# Reshaping a nanobody against a bacterial nucleotidyltransferase domain protein

Target, a nucleotidyltransferase domain protein from Lentisphaerae bacterium ADurb.BinA184: MSQMLNERDIQEIVRRIVEVADPERIILFGSYANGTATEDSDVDLLVVTEALVGPREETVRVRRALDPFRVGFDLILCSTEDFEVRRQAKWHIVYEADKTGRLLYDRRGIQPTGAQRVA

Starting nanobody: QVQLVESGGGSVQAGGSLRLSCAASGYTSNIIQMGWFRQAPGKEREGVAALLSSGRPIYYADSVKGRFTVSLDNAKNTVYLQMNSLKPEDTALYYCAAVVYRGVGGGYYFDYLYWGQGTQVTVSA

Computed backbone of the complex, before any changes:
């Protein structure tokens, strides 16, 4: 019973994740980022947080914030430190997300259209 | 602690098919991503295909696109690599590997930490 997300949905997803996790960066990857998404596609998100201590617990909190959306989410959380290291590591999901994904949010204000810097 | 066991390797003629299996056991709930790698004699190990623990494929090497398919059976914690239209160049030792979250001090480390022993695929002309 999945539906395709539009740009307004993506903006709301970002807002909810920012509220719950205060991330440094949110990257959309996979079919939604490369324009091949269908009604059955999951939304692939990499969420980079500066001080990630419990990634499984934090993933649950983020997933709960996204419950109102009627699509599947593949959420991957990592620390800023891991992001910087793993973005150089071929065949790691972070590398793939970094090279092929769409940056949805950057705390430092480097944003796609419509996003704002968060301080 | 995750154990990965590959199976399904063997010898086939060019144009043939094989299906590799990688059974995961132990603390499999920590697995984020699983991948297939291969190494031919005298060559560097290379990534072949990978998927998220949800079963969604995220990578295929250019040399195998359209011929190989990676998939997951969650009930069995088993990843498959369906290899069709095999070529002699696909001859290699194939490894399964897993990316996990692992606690390190006050944070987490996630990278390919667990590797299988490999299963040989040989494709004759």

The site ran from the target's Leu52–Pro55 stretch, across a strand bearing Asp74 to Cys78, to Asp82, Arg86 and the Trp91–Val94 segment. The nanobody's CDR2 met Asp44, Asp74, Ile76 and Ile93, while CDR3 reached from Pro55 to Arg86. Trp91 drew contacts from all three CDRs and the framework.

All structures and binding effects here were computed, and none was measured. Residues are numbered sequentially along each chain, without an antibody numbering scheme. Every substitution was made in the nanobody and judged against the current lead, the best design up to that point.

## Round 1

G103L+F110M was predicted to improve binding greatly and became the current lead. Like the phenylalanine before it, CDR3 Met110 packed against the target's Cys78, Asp82, His92 and Val94, but it added a backbone hydrogen bond to Asp82 alongside the one to Arg86. A flexible side chain may have let the loop settle more closely. Position 103 made no steady contact before or after, though its contribution could not be separated out.

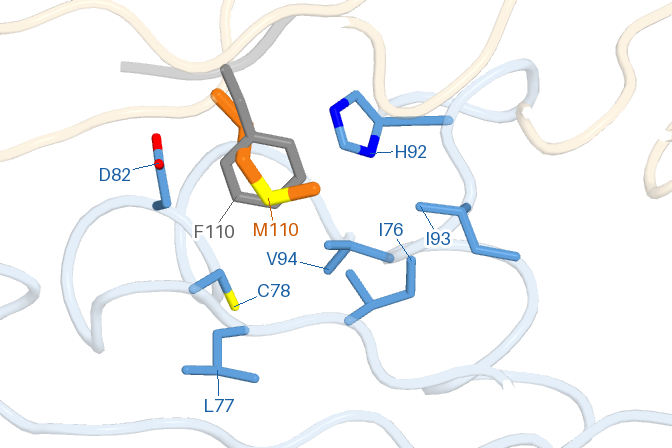
F110M near the target's Cys78, Asp82, His92 and Val94, with the old side chain gray, the new one orange and target residues blue. Dashes in these pictures mark polar contacts in a single prediction; the text follows the consensus of the predictions, so the two can differ.

## Round 2

Q33F+G35A+Y101F+G107L was expected to hurt badly, and no reliable complex emerged. In the lead, CDR1 Gln33 hydrogen-bonded to the target backbone at Trp91 and Ile93, and CDR3 Tyr101 did so at Leu77. Phenylalanine side chains can form neither bond, a plausible cost, although enlarging the two glycines may also have mattered.

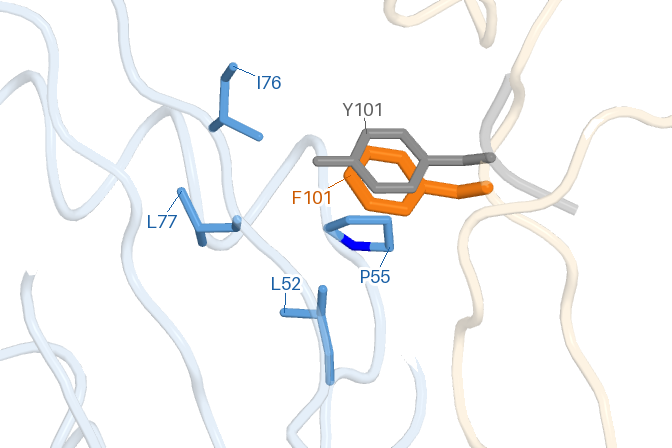
Y101F beside the target's Leu52, Pro55, Ile76 and Leu77.

## Round 3

S54R+Y59F+V99A+D111Q was predicted to impair binding severely, leaving the binding mode uncertain. The nanobody's Ser54 had hydrogen-bonded to Asp74, Tyr59 and Val99 had rested against Trp91, and Asp111 had formed a salt bridge with Arg86. With all these regions altered together, no single cause could be assigned.

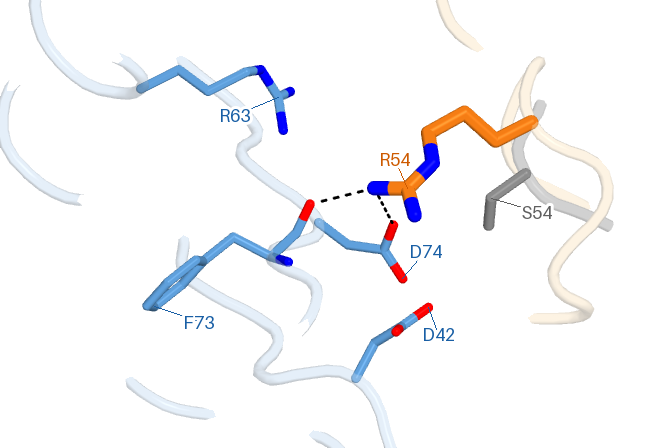
S54R near the target's Asp42, Arg63, Phe73 and Asp74.

## Round 4

M110I+D111S was expected to hurt. Ile110 lost methionine's packing and only grazed the target's Ser79, Glu81 and Asp82, while Ser111 traded the Arg86 salt bridge for hydrogen bonds to Asp82 and Arg86. The loop also shifted, with the nanobody's Tyr109 taking over contacts from Tyr108. Shorter, β-branched isoleucine may have fitted methionine's niche poorly.

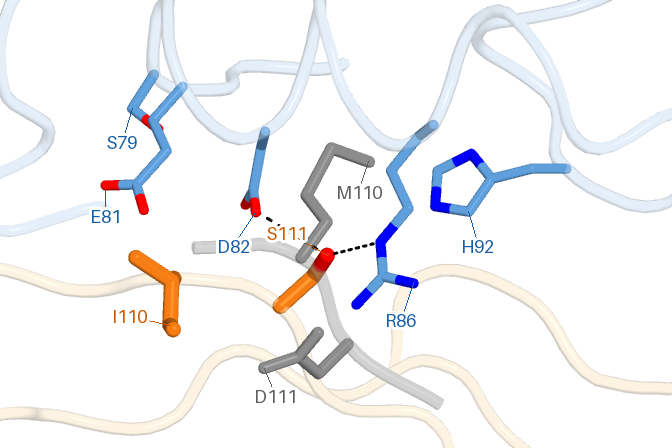
M110I+D111S near the target's Glu81, Asp82 and Arg86, with the previous nanobody overlaid on the new pose.

## Round 5

G107T+Y112D was predicted to improve binding, and both CDR3 substitutions were kept. Thr107 packed against the target's Ala51 and Leu52, where glycine had offered only a glancing contact with Leu52. Asp112 replaced a tyrosine that by then had no steady partner and lay at the edge of Arg86, which lost its salt bridge to Asp111. The added packing was a plausible, unproven source of the gain.

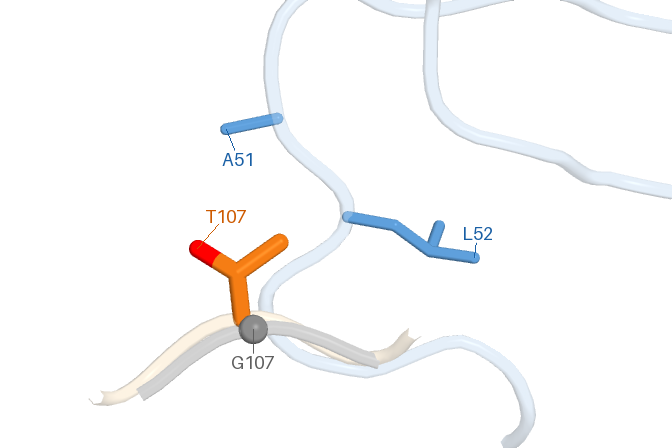
G107T beside the target's Ala51 and Leu52.

## Round 6

A steep loss of binding was predicted for V99A+M110P, which could not be placed confidently on the target. Alanine shortened a CDR3 side chain that had touched the target's Trp91 and His92. Proline lacks both methionine's reach and a backbone NH, so it probably could not preserve the contacts of position 110.

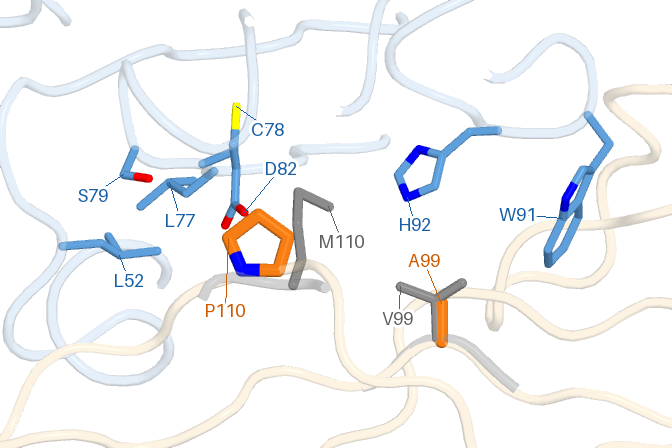
M110P and V99A near the target's Cys78, Asp82, Trp91 and His92, overlaid on the lead's pose.

## Round 7

Q33G+Y59W+Y101K+G106T was expected to hurt greatly and gave no dependable structure of the complex. Glycine removed the hydrogen-bonding amide of Gln33, and lysine put a charge where Tyr101 had packed against the target's Leu52, Pro55 and Leu77. Either could have been costly, as could extra bulk at position 59, beside Trp91, or at 106, near Val53.

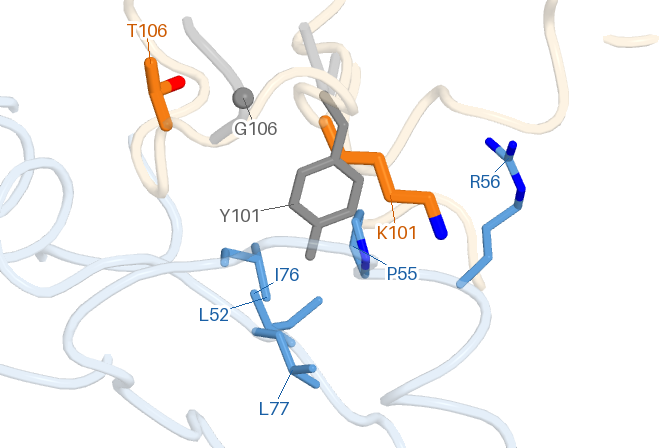
Y101K and G106T near the target's Leu52, Pro55, Arg56 and Leu77, overlaid on the lead's pose.

## Round 8

D111S alone was predicted to improve binding and joined the lead. Asp111 had been left with little contact to the target's Arg86. Ser111 made a backbone hydrogen bond to it, and neighbouring Asp112 gained a salt bridge. Removing one of two adjacent negative charges may have freed the other to pair with the arginine. This also cast suspicion on M110I in round 4, although the background had since changed.

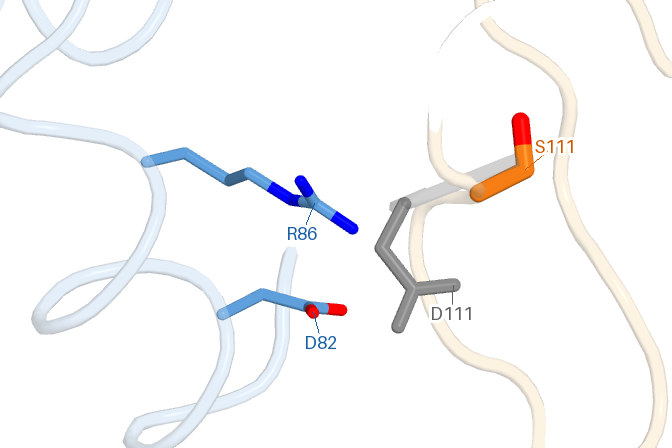
D111S beside the target's Asp82 and Arg86.

## Round 9

Y59S was predicted to impair binding. The CDR2 tyrosine had packed against the target's Lys90 and Trp91, whereas serine merely brushed Glu96. The nanobody's Arg56 also exchanged its salt bridge with Glu96 for one with Asp42. This single substitution suggested that the broad ring supplied packing that a small polar group could not.

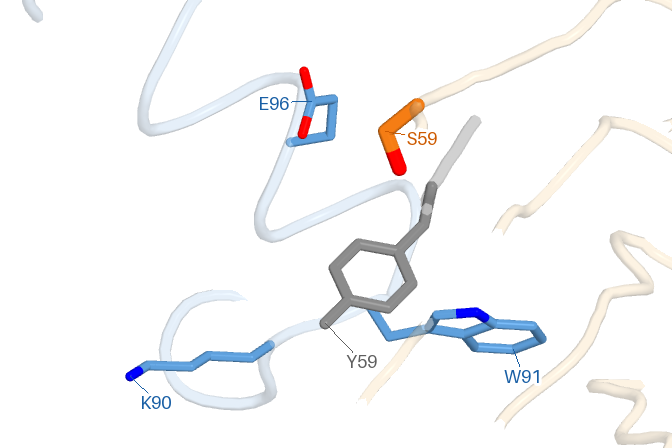
Y59S near the target's Lys90, Trp91 and Glu96.

## Round 10

Y109R+L113P was expected to leave binding about the same and was not adopted. Where tyrosine had simply packed against the target's Asp82, Arg109 formed salt bridges with both Glu81 and Asp82. However, Pro113 lost leucine's contact with Trp91, and the nanobody's Arg56 let go of Glu96. Gains and losses in CDR3 and beyond may have cancelled.

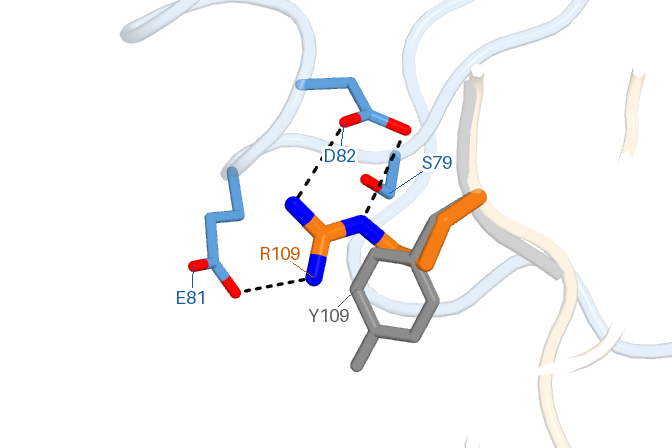
Y109R beside the target's Ser79, Glu81 and Asp82.

## Round 11

S54N made no appreciable difference to predicted binding, so serine stayed. Both small polar side chains hydrogen-bonded from CDR2 to the target's Asp74, and asparagine added no new partner.

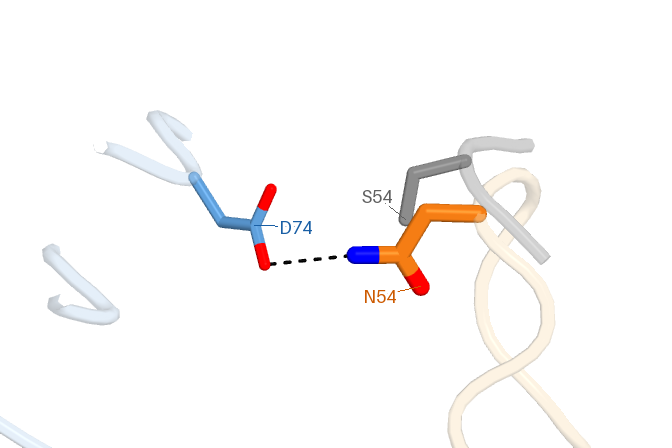
S54N beside the target's Asp74.

## Round 12

T107S+Y108D was predicted to impair binding sharply. The nanobody's Tyr108 had lain along the target from Leu52 to Pro55, with a backbone-to-backbone hydrogen bond to Leu52. Asp108 and Ser107 kept only marginal contacts, and Met110 lost its packing on Cys78. This largely nonpolar stretch seemed poorly served by smaller, more polar side chains.

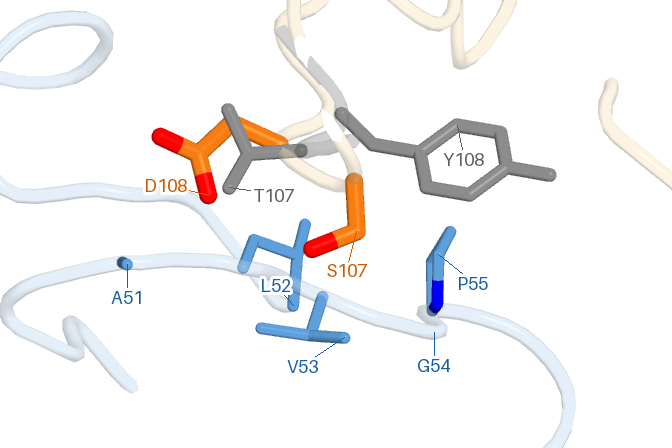
Y108D and T107S along the target's Ala51 to Pro55.

## Round 13

Q33F+T107V was expected to hurt considerably. Phe33 packed against the target's Ile93 but gave up glutamine's hydrogen bonds to the Trp91 and Ile93 backbone. Val107, despite resembling threonine in shape, made scant contact with the target's Leu52, and several CDR2 contacts rearranged. As in round 2, a ring may have been a poor exchange for the amide, though Q33F was again accompanied by another change.

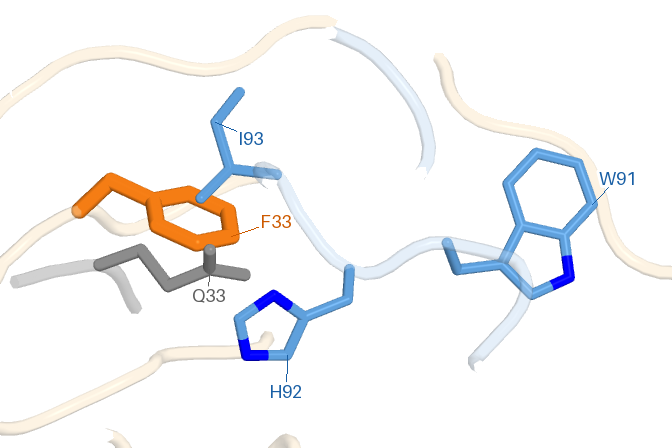
Q33F beside the target's Trp91, His92 and Ile93.

## Round 14

L52P+S53A+Y109R+L113P was predicted to improve binding and became the current lead. Arg109 again paired with the target's Glu81 and Asp82, and this time Pro113 retained contact with Trp91. In CDR2, Pro52 kept leucine's contact with Ile93 but lost Ile76, position 53 still had no steady partner, and Ser54 packed against Asp74 instead of hydrogen-bonding.

Since Y109R+L113P had been neutral on the same lead, adding the CDR2 pair made the difference. Its contacts did not explain why, although proline may have stiffened the loop in a useful shape.

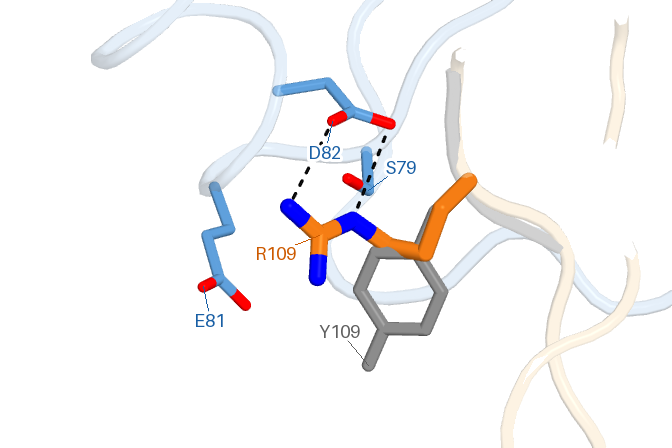
Y109R near the target's Ser79, Glu81 and Asp82.

## Round 15

S54H+Y59E+V99G+Y101I was predicted to impair binding heavily, with no convincing placement on the target. It enlarged the residue facing Asp74, stripped nonpolar surface from two positions against Trp91, and removed the hydroxyl with which Tyr101 bonded to the target's Leu77. Several of these changes could have contributed.

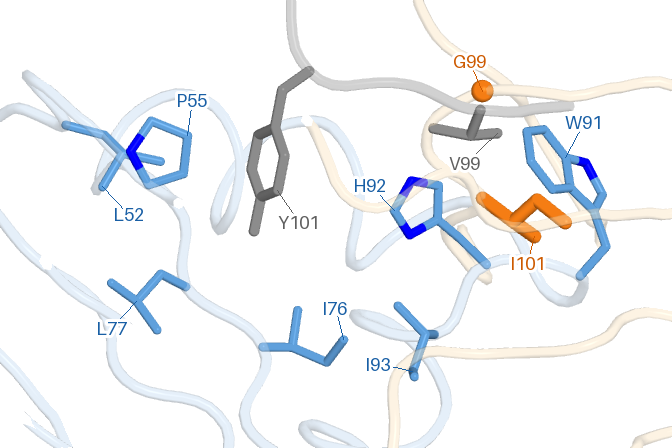
Y101I and V99G near the target's Pro55, Leu77 and Trp91, overlaid on the lead's pose.

## Round 16

V104P+T107G+D112E+P113L was expected to hurt greatly, and its complex remained unresolved. In the lead, Val104 had no steady contact, Thr107 lightly touched the target's Ala51 and Leu52, Asp112 paired with Arg86, and Pro113 met Trp91. Glutamate preserved the charge, so altered reach or a reshaped CDR3 backbone seemed likelier explanations.

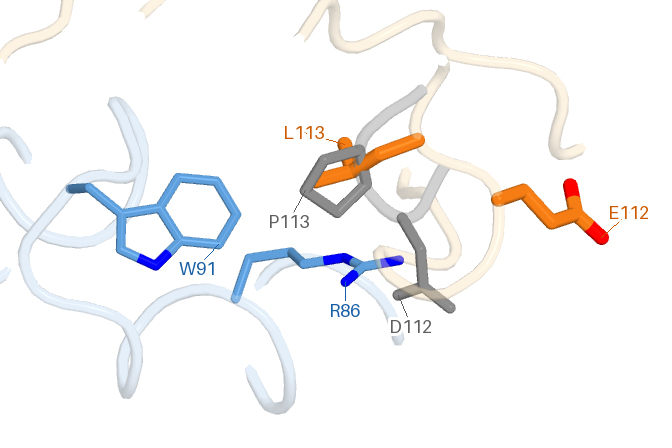
P113L and D112E beside the target's Arg86 and Trp91, overlaid on the lead's pose.

## The final design

The round 14 design was the best overall, with a confidently modelled interface and far better predicted binding than the start. It carried L52P+S53A+G103L+G107T+Y109R+F110M+D111S+Y112D+L113P.

Final nanobody: QVQLVESGGGSVQAGGSLRLSCAASGYTSNIIQMGWFRQAPGKEREGVAALPASGRPIYYADSVKGRFTVSLDNAKNTVYLQMNSLKPEDTALYYCAAVVYRLVGGTYRMSDPYWGQGTQVTVSA

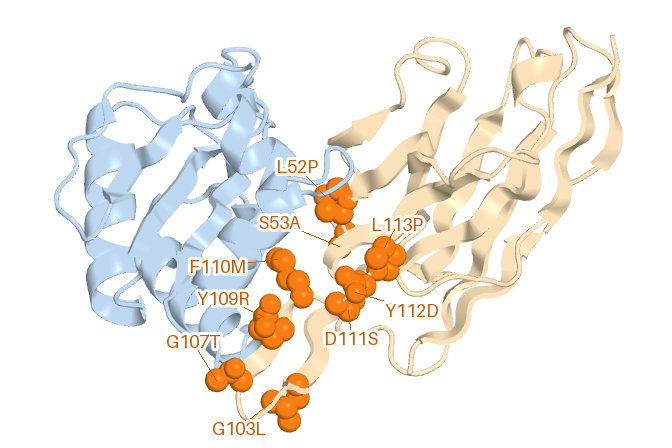
The final complex, with the target pale blue, the nanobody pale orange and side chains differing from the start as orange spheres.

## What the predictions favor

The predictions favored enclosing the target's Trp91 with nonpolar surface from the nanobody's Phe37, Tyr59, Val99 and Pro113, with the most direct evidence for a large ring at 59. They also favored side chains able to hydrogen-bond to the target backbone: Gln33 to Trp91 and Ile93, and Tyr101 to Leu77. Every variant replacing Gln33, Val99 or Tyr101 fared much worse, though always with other substitutions present.

In CDR3, the preferred arrangement had threonine at 107 and an aromatic ring at 108 against the target's Ala51–Pro55 stretch, and flexible methionine at 110 against Cys78, His92 and Val94. Charges were complementary, with the nanobody's Arg109 facing Glu81 and Asp82, neutral Ser111 beside Asp112 facing Arg86, and its unchanged Arg56 facing Asp44 and Glu96. In CDR2, serine and asparagine served equally at 54, and Pro52 with Ala53 helped in combination with Arg109 and Pro113.

The predictions argued against shrinking the side chains around Trp91, placing charges at 101 or 108, using isoleucine or proline at 110, and keeping adjacent aspartates at 111 and 112.